# Mutations in a nanobody against nicotinate-nucleotide adenylyltransferase

The target was nicotinate-nucleotide adenylyltransferase from Terriglobia: MEFVLGGAPDSERVAILAGSFNPPTIAHMQLVDAARAHADEVLCVLPRVFPHKHYFGATMQQRLEMLRTLGLSVALSEKGLFADIAQEVRVHYPRLKELSFLCGADAAERILTWDYGDPHFAHRMLRHFNLLVAPRGSAFIPQEDFVQHVLPLDIGDDYHAVSSSEVRERVRSNQPWEHLVPPPIVEHVRSIYS

The starting nanobody, numbered sequentially rather than by an antibody scheme, was: QVQLQESGGGLVQAGGSLRLSCAASGRTISNYDMGWFRQAPGKEREFVAAVNRNGTSTYYADSVKGRFTISRDNAKNTVFLQMNSLKPEDTAVYYCAGTLSQGDVRDEELYEYWGKGTQVTVSS

Here is the predicted structure of the unmutated complex.
Amino acid sequence: MEFVLGGAPDSERVAILAGSFNPPTIAHMQLVDAARAHADEVLCVLPRVFPHKHYFGATMQQRLEMLRTLGLSVALSEKGLFADIAQEVRVHYPRLKELSFLCGADAAERILTWDYGDPHFAHRMLRHFNLLVAPRGSAFIPQEDFVQHVLPLDIGDDYHAVSSSEVRERVRSNQPWEHLVPPPIVEHVRSIYS
Amino acid sequence: QVQLQESGGGLVQAGGSLRLSCAASGRTISNYDMGWFRQAPGKEREFVAAVNRNGTSTYYADSVKGRFTISRDNAKNTVFLQMNSLKPEDTAVYYCAGTLSQGDVRDEELYEYWGKGTQVTVSS
Repeated sequence: MEFVLGGAPDSERVAILAGSFNPPTIAHMQLVDAARAHADEVLCVLPRVFPHKHYFGATMQQRLEMLRTLGLSVALSEKGLFADIAQEVRVHYPRLKELSFLCGADAAERILTWDYGDPHFAHRMLRHFNLLVAPRGSAFIPQEDFVQHVLPLDIGDDYHAVSSSEVRERVRSNQPWEHLVPPPIVEHVRSIYS
Repeated sequence: QVQLQESGGGLVQAGGSLRLSCAASGRTISNYDMGWFRQAPGKEREFVAAVNRNGTSTYYADSVKGRFTISRDNAKNTVFLQMNSLKPEDTAVYYCAGTLSQGDVRDEELYEYWGKGTQVTVSS
């Protein structure tokens, strides 16, 4: 794991927002802001660039510039599984006591039901971290087996679950989009995705 | 490195069926979650279907659910997309993709390896 921005090593509670940030959206910022009640630091984790993969939208450098402009802590990982990312994070934070991943309700539903070739996968991964889950109209309620590790994230009643792909589509089609990204990056988004 | 090659595309009348194949080489796909994406002219590539590495879980886009079936044969290193009740709006280039990463299987950024695509054209 490579820390690009932030990564204060004395943090005891870390919340991870894993994603591509192509671009960052108001949904990402609402998750980050709500997570501060549960964490001393919120860390954005992006995948490393794969040399054989074709990338679209923003380059990695452009994504990092938008995240820097937003004042977010940022790391790059070669790992694909959340349990492996969690292990890399624990190496950097020797005082770590609590580790969480942030996600929306739809993402949480898929993460908890997708077994990755093992029907007990979700139970095993939740030994390593909690999920903090944004509401979908109301608080996310997991199945009983997960209630100790899958926790509702209190965002209030105006959570806007906009995706990066929706923002990119609106920019390309000249539909209103500026309100769907954090104000400091509006001009970055206009320059990159138009 | 995994190399993916789609086949089975072509021209078909509305209401017809096609079966796409995705042959993998260079590595076995038995450790990979696999997906199908499609790109219509002038649109971004969109999610169609995904299957987990042992074939026990699947997920479908709402627009294809009940009409399309993803499957895999790890012994043949191959992924399939059975497409039934085809509609003109299914016209696209179809891509096979693979990932070792955990995340939202609908997100194309999750997928590391991609095929070159096969054209499917559904005439009215």

All structures and effects described here were computed, not measured, and real binding may differ.

1. The first design carried R106W in CDR3. The binder's Arg106 had rested against the target's Arg110, bringing like charges close together. Predicted binding improved, and this design became the template. The tryptophan lay against the target's helical residues Asp106 and Ala107. Trading a repulsion for a broad, neutral surface probably explains the gain, which came even though the binder's Asp104 lost its salt bridge to Arg110.

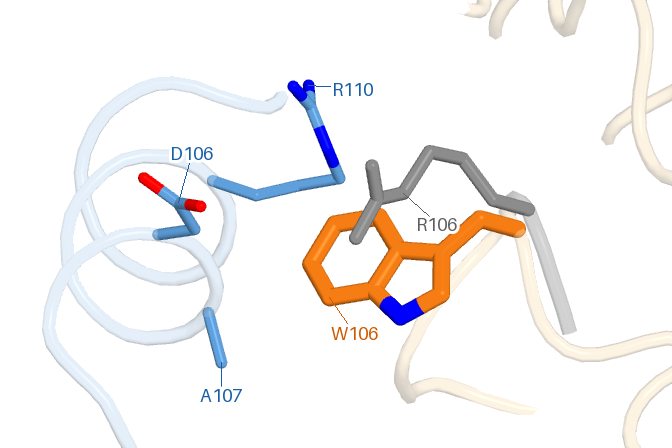
R106W with the target's Asp106, Ala107 and Arg110; in the close-ups, the old side chain is gray, the new one orange and the target's residues blue. Only one of the repeated predictions is pictured each time, with dashes for its possible hydrogen bonds; the text goes by what most predictions agree on, which may be fewer bonds.

2. This design combined A50W, R53Q and Y59H in CDR2 with S101T in CDR3. On the target, Ala50 had grazed Trp114, Arg53 had leaned on Tyr116, Tyr59 on Arg110, and Ser101 on Gly80. The set likely left complex formation about the same, and the template stayed. The binder settled in a different position, with Trp50 against Arg110 and Gln53 against Trp114, hydrogen-bonded to the target's Asp115 backbone. His59 only brushed Asp106, and Thr101 still met Gly80. The binder's Asp33 exchanged its hydrogen bond to Trp114 for a salt bridge to Arg110, so gains and losses may have cancelled.

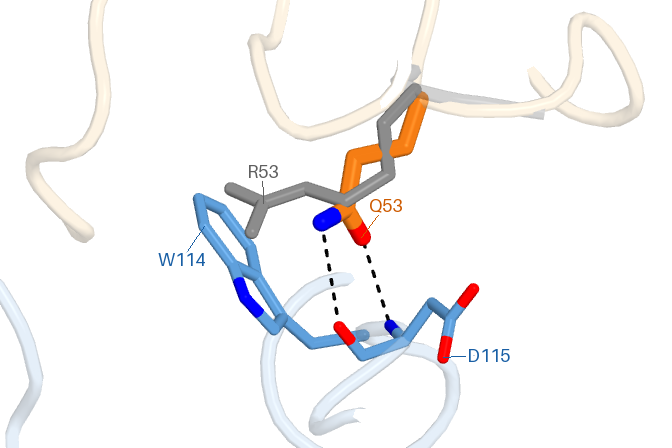
R53Q with the target's Trp114 and Asp115, the old binder laid onto the new pose.

3. Next came R53D and T56Y in CDR2, with E108T and Y111F in CDR3. Arg53 had contacted the target's Tyr116, Thr56 had hydrogen-bonded to Asp115, Glu108 had lain against Phe56, and the backbone of Tyr111 had bonded to Lys53. Swapped into the template, these mutations severely impaired predicted binding and were dropped. The binder could not be placed reliably, so there were no new contacts to interpret and no single mutation could be blamed.

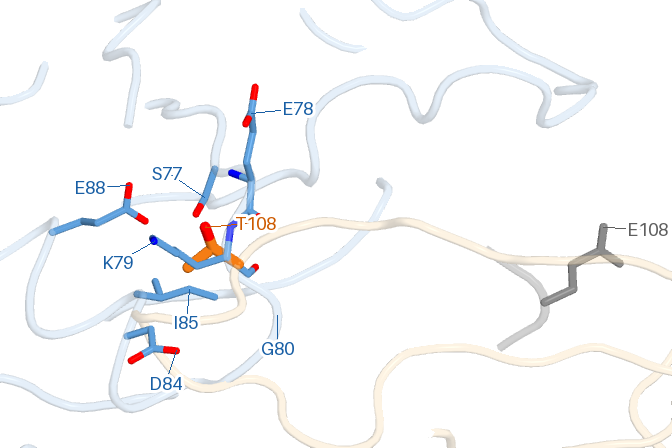
E108T with target residues including Glu78, Lys79, Gly80 and Asp84, the variant laid onto the earlier design's pose.

4. S57L altered a CDR2 serine that had touched the target's Trp114 and hydrogen-bonded to the Asp115 backbone. With this mutation, the binder was expected to bind about equally well, and the template was retained. The binder moved, bringing Leu57 against the target's helical Glu109 and Arg110, whose aliphatic stems can accommodate a leucine. The binder's Asp33 and Asn52 left Trp114 for Arg110, while its Arg53 reached Trp114. One set of contacts seems to have replaced another of similar worth.

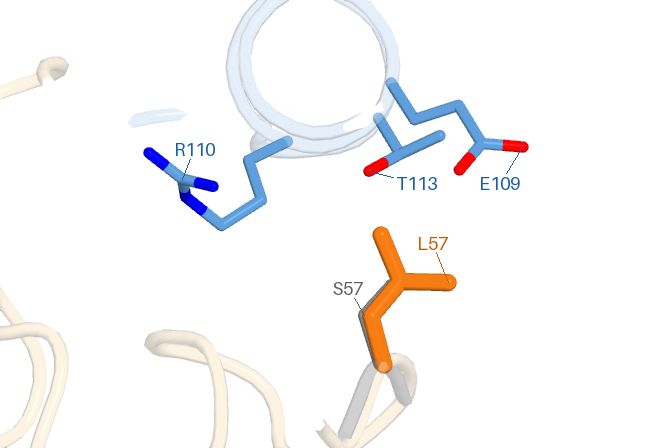
S57L with the target's Glu109, Arg110 and Thr113, the old binder laid onto the new pose.

5. Y111E replaced the CDR3 tyrosine whose backbone had hydrogen-bonded to the target's Lys53. Predicted binding fell sharply, and the mutation was discarded. No dependable pose emerged. The old contact does not explain this, since glutamate has the same backbone. The tyrosine may have supported the loop's shape, or the added charge may have been poorly tolerated.

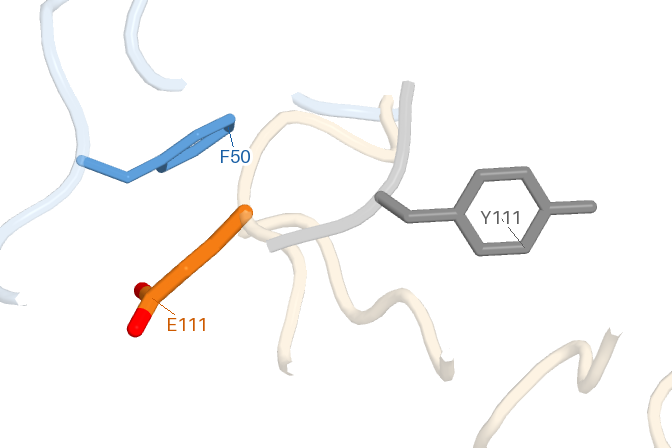
Y111E with the target's Phe50, the variant laid onto the earlier design's pose.

6. Q102P changed a well-connected CDR3 residue. Gln102 had paired backbone to backbone with the target's Gly80, hydrogen-bonded to the Phe82 backbone, and nestled against Leu81, Phe82 and Tyr116. The mutation likely disfavored complex formation strongly and was not kept. Proline held on only to Leu81, through side-chain contact and a backbone hydrogen bond, and the binder's Ser101 came away from Gly80. With neither a backbone NH nor a side-chain amide, proline presumably could not reproduce the glutamine's anchoring.

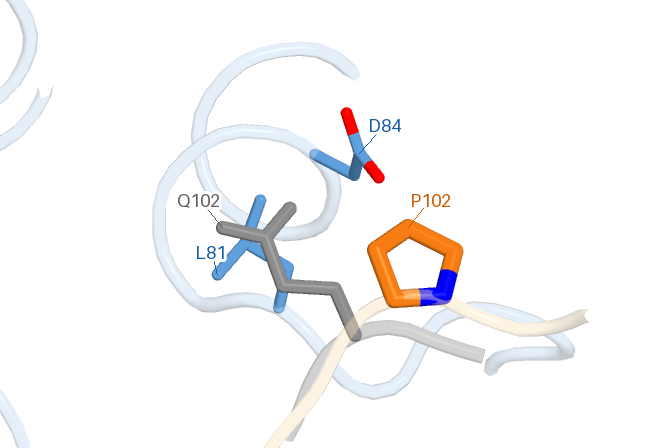
Q102P with the target's Leu81 and Asp84, the old binder laid onto the new pose.

7. N52V replaced a CDR2 asparagine that had rested on the target's Trp114 and hydrogen-bonded to the Asp115 backbone. In the template, this mutation impaired predicted binding, so it was set aside. The binder repositioned, with Val52 against Arg110; its Asp33 lost Trp114 and its framework Glu44 no longer lay against the target's Arg172. A branched, nonpolar side chain may fit poorly here, although the movement makes the cause hard to assign.

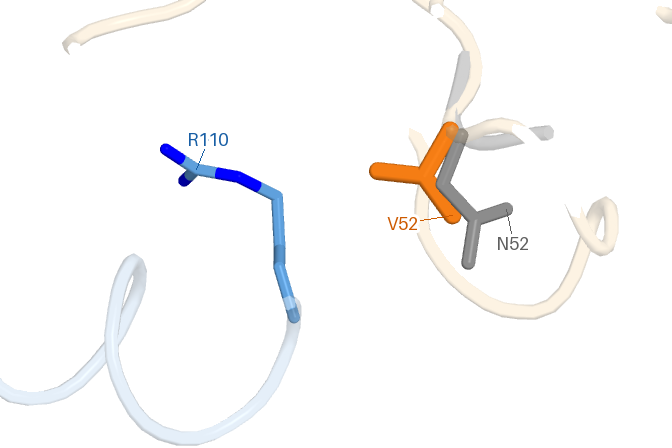
N52V with the target's Arg110, the old binder laid onto the new pose.

8. Q102F returned to the glutamine that had bonded to the backbone of the target's Gly80 and Phe82 and touched Leu81 and Tyr116. With phenylalanine there, the binder was predicted to bind far worse, and the template stood. The complex had no trustworthy arrangement. An aromatic ring might seem suited to such neighbors, but like proline it lacks the amide, suggesting that this site rewarded glutamine's shape and hydrogen bonding over hydrophobicity.

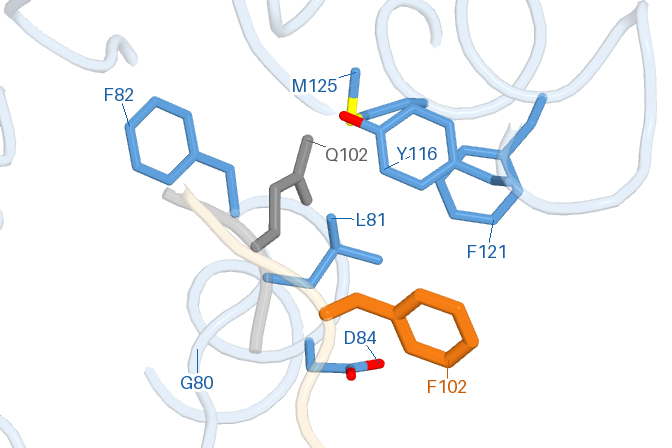
Q102F with target residues including Gly80, Leu81, Phe82, Tyr116 and Phe121.

9. This design joined N52S and S57L in CDR2 to E108V and E109D in CDR3. Asn52 and Ser57 had both engaged the target's Trp114 and Asp115 backbone, and Glu108 had contacted Phe56. The binder's Glu109 had hydrogen-bonded to Ser20 and Lys53 and formed a salt bridge with Arg63. Computed binding improved, making this the new template. The binder shifted so that Ser52 met Arg110, Leu57 lay against the target's Glu109 and Arg110, and Asp33 paired with Arg110. Val108 only skimmed Arg168. Asp109 kept the Ser20 and Arg63 interactions and added a hydrogen bond to Asn22, so the shorter acid may suit that polar site. S57L alone had been neutral, but the credit could not be assigned to any one mutation.

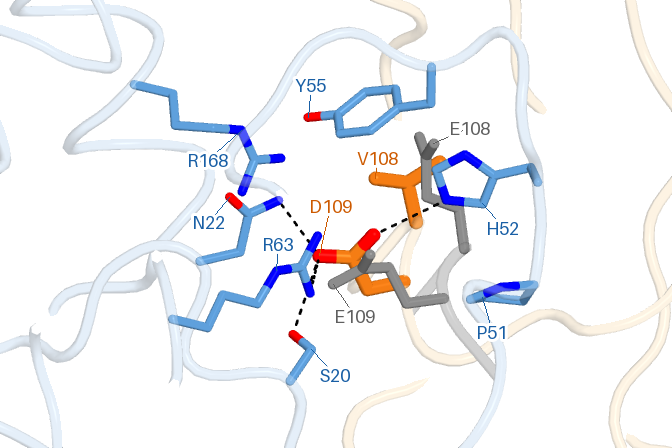
E109D and E108V with target residues including Ser20, Asn22, Arg63 and Arg168.

10. L57Y and Y59R in CDR2 were tried with S101T and G103L in CDR3. Leu57 had contacted the target's Glu109 and Arg110, while Tyr59 had lain against Asp106 and hydrogen-bonded to Arg110. Ser101 had just reached Gly80, and the Gly103 backbone had bonded to Arg110. The combination likely disfavored complex formation heavily and was abandoned. Tyr57 hydrogen-bonded to Asp106, Arg59 formed a salt bridge with it, Thr101 changed little, and Leu103 reached the target's Ala18 and Phe82. These plausible contacts do not explain the decline, though Ser52 and position 59 both lost touch with Arg110.

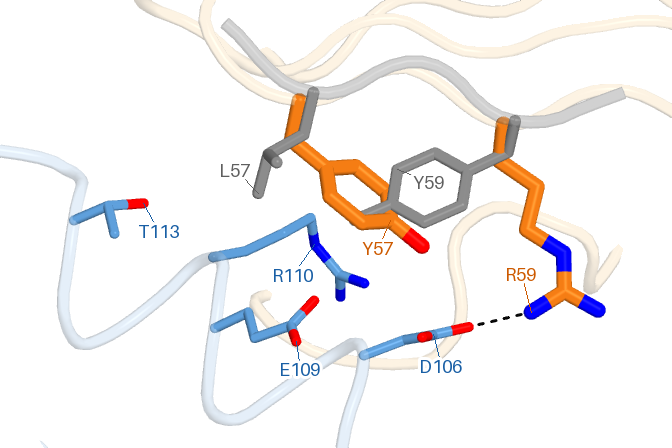
L57Y and Y59R with the target's Asp106, Glu109, Arg110 and Thr113.

11. G103A added a methyl group to the CDR3 glycine whose backbone had hydrogen-bonded to the target's Arg110. Introduced into the template, it boosted predicted binding and was carried forward. Ala103 preserved that bond and touched Ala18 on a target strand. The binder's Leu110 also gained contact with Gly19 and Pro47, and its Glu112 with Phe50. The methyl probably filled a small space and steadied the loop. Leucine had reached Ala18 too and may have been too large, but it was never tested alone.

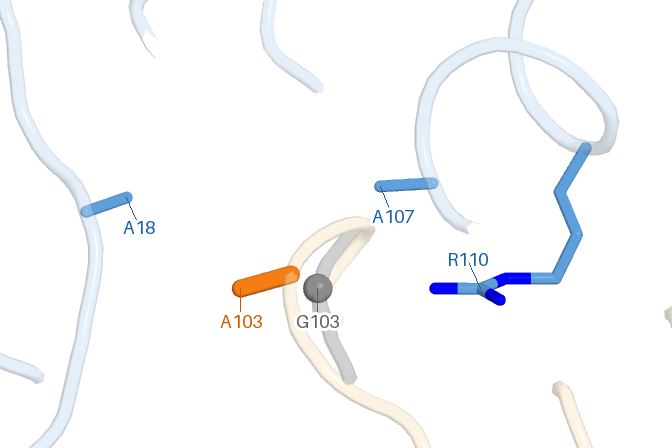
G103A with the target's Ala18, Ala107 and Arg110.

12. R53Q was now tried by itself, replacing the CDR2 arginine that lay against the target's Trp114. The binder was expected to bind about as well as before, and the template kept arginine. Gln53 maintained the Trp114 contact and hydrogen-bonded to the Asp115 backbone, but the binder's Tyr59 lost its bond to Arg110. A positive charge did not appear necessary at position 53.

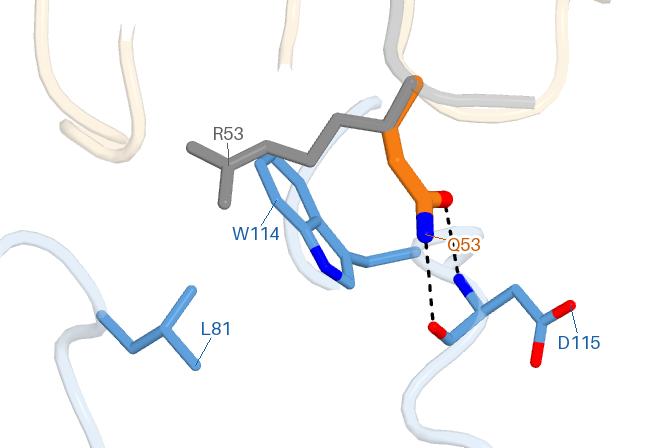
R53Q with the target's Leu81, Trp114 and Asp115.

13. N31M altered a CDR1 asparagine in only glancing contact with the target's Trp114. Predicted binding was essentially unchanged, and the mutation was not adopted. Methionine settled against Trp114 and Tyr116, natural partners for its flexible, nonpolar chain. However, the binder's Gln102 lost a hydrogen bond to Tyr116 and its Val108 left Phe56, which may have offset the benefit.

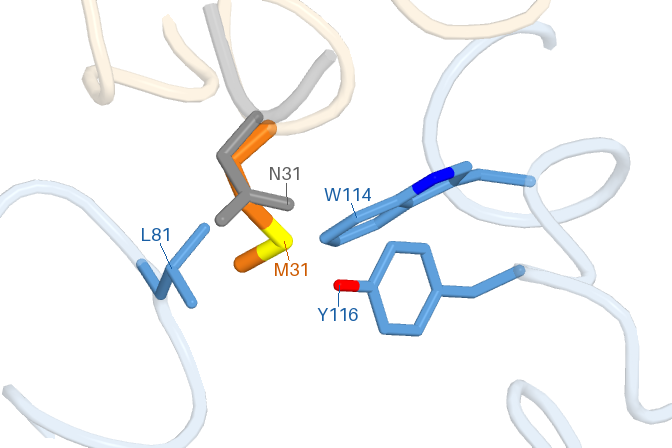
N31M with the target's Leu81, Trp114 and Tyr116.

14. This design paired Y59W in CDR2 with V105L, D107R and L110F in CDR3. Tyr59 had contacted the target's Asp106 and hydrogen-bonded to Arg110, which Val105 also touched. Asp107 had bonded to Ser20, and Leu110 had sat against Gly19 and Pro47. Together the mutations likely disfavored complex formation severely, and none was kept. Trp59 and Leu105 lay against Arg110, and Phe110 extended to Ala18, but Arg107 found no stable partner. The binder's Ala103 lost Ala18 and its Asp109 lost the bond to Asn22. Crowding, or the charge reversal near a basic part of the target, could have been responsible.

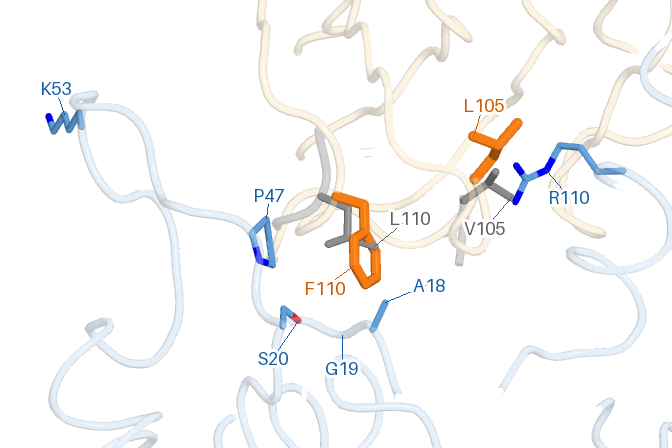
L110F and V105L with target residues including Ala18, Gly19, Pro47 and Arg110.

15. L100F, S101D, V105P and L110Y all fell within CDR3. Leu100 had brushed the target's Gly80 and Leu81, and Ser101 had brushed Gly80. Val105 had contacted Arg110, and Leu110 had met Gly19 and Pro47. Placed in the template, they greatly weakened predicted binding and were dropped. Phe100 rested on Leu81, Asp101 on Gly80 and Pro105 on Arg110, while Tyr110 added a hydrogen bond to the Gly19 backbone. The binder's Ser52 lost Arg110, Tyr59 lost its bond there, and Ala103 again left Ala18. An aromatic residue at binder position 110 may displace Ala103, although neither design isolated that effect.

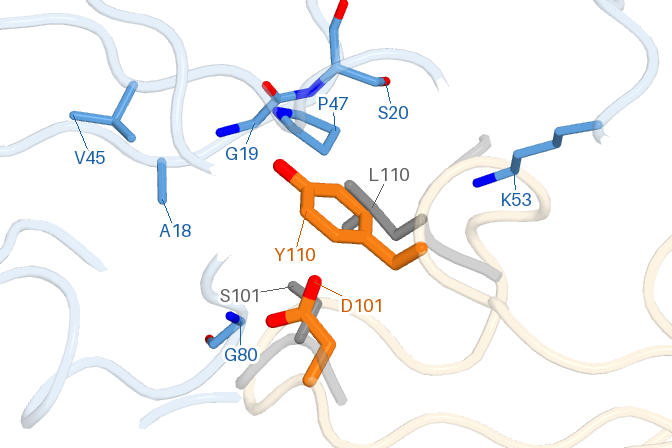
L110Y and S101D with target residues including Ala18, Gly19, Pro47 and Gly80.

16. V108E restored the original glutamate in CDR3, where valine had touched the target's Phe56 and bonded through its backbone to Lys53. With this mutation, the binder was predicted to bind about equally well, so valine stayed. Glu108 kept both interactions and formed a salt bridge with the target's Arg168, while the framework Arg45 left Phe56. The salt bridge may have done little more than repay the cost of desolvating the charges.

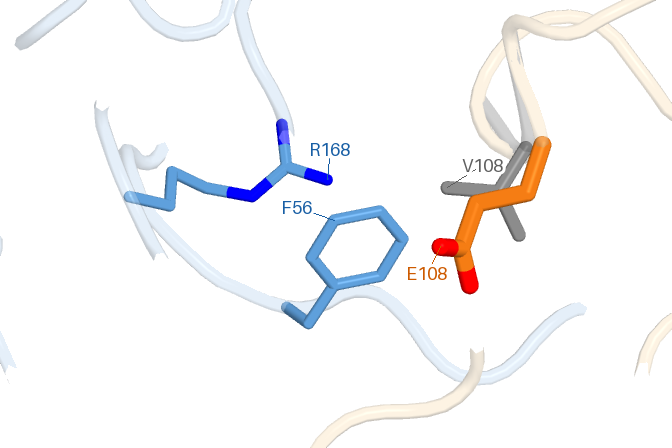
V108E with the target's Phe56 and Arg168.

The best design was the eleventh, carrying N52S, S57L, G103A, R106W, E108V and E109D. It was predicted to bind far better than the starting nanobody, with a confidently modelled interface.

Its sequence was: QVQLQESGGGLVQAGGSLRLSCAASGRTISNYDMGWFRQAPGKEREFVAAVSRNGTLTYYADSVKGRFTISRDNAKNTVFLQMNSLKPEDTAVYYCAGTLSQADVWDVDLYEYWGKGTQVTVSS

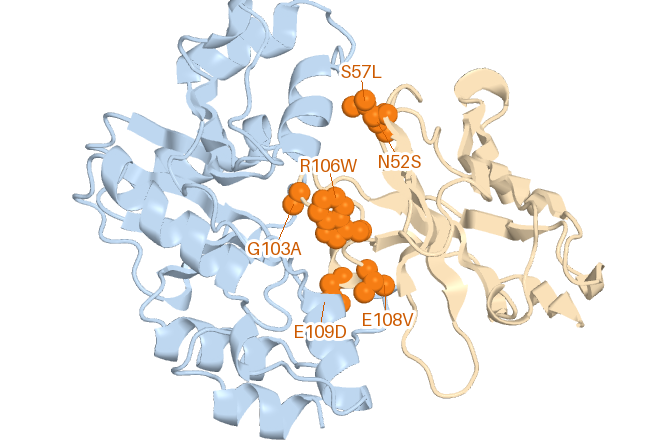
The final complex, with the target pale blue, the binder pale orange and side chains that differ from the start shown as orange spheres.

The predictions favored a binder that leads with CDR3. They called for glutamine at 102 to hydrogen-bond into the target's Gly80–Phe82 segment, a small alanine at 103 against Ala18, and a neutral aromatic at 106 beside the target's Asp106. The best design also placed aspartate at 107 by Ser20, aspartate at 109 by Asn22 and Arg63, and leucine at 110 over Gly19 and Pro47. It surrounded the target's Arg110 with Asp33, Ser52, Leu57, Tyr59 and Val105, while the framework Glu44 paired with Arg168 and Arg172. Binder positions 31, 53 and 108 tolerated the single mutations tried without predicted gain.

The predictions argued against replacing Gln102 with proline or phenylalanine, putting glutamate in place of Tyr111, introducing valine at 52, or leaving an arginine close to the target's Arg110. Leucine at 103, arginine at 107 and aromatics at 110 were also suspect, though they appeared only in combinations. Extra contacts alone often brought no predicted benefit, and the designs that advanced were those that preserved the CDR3 anchors.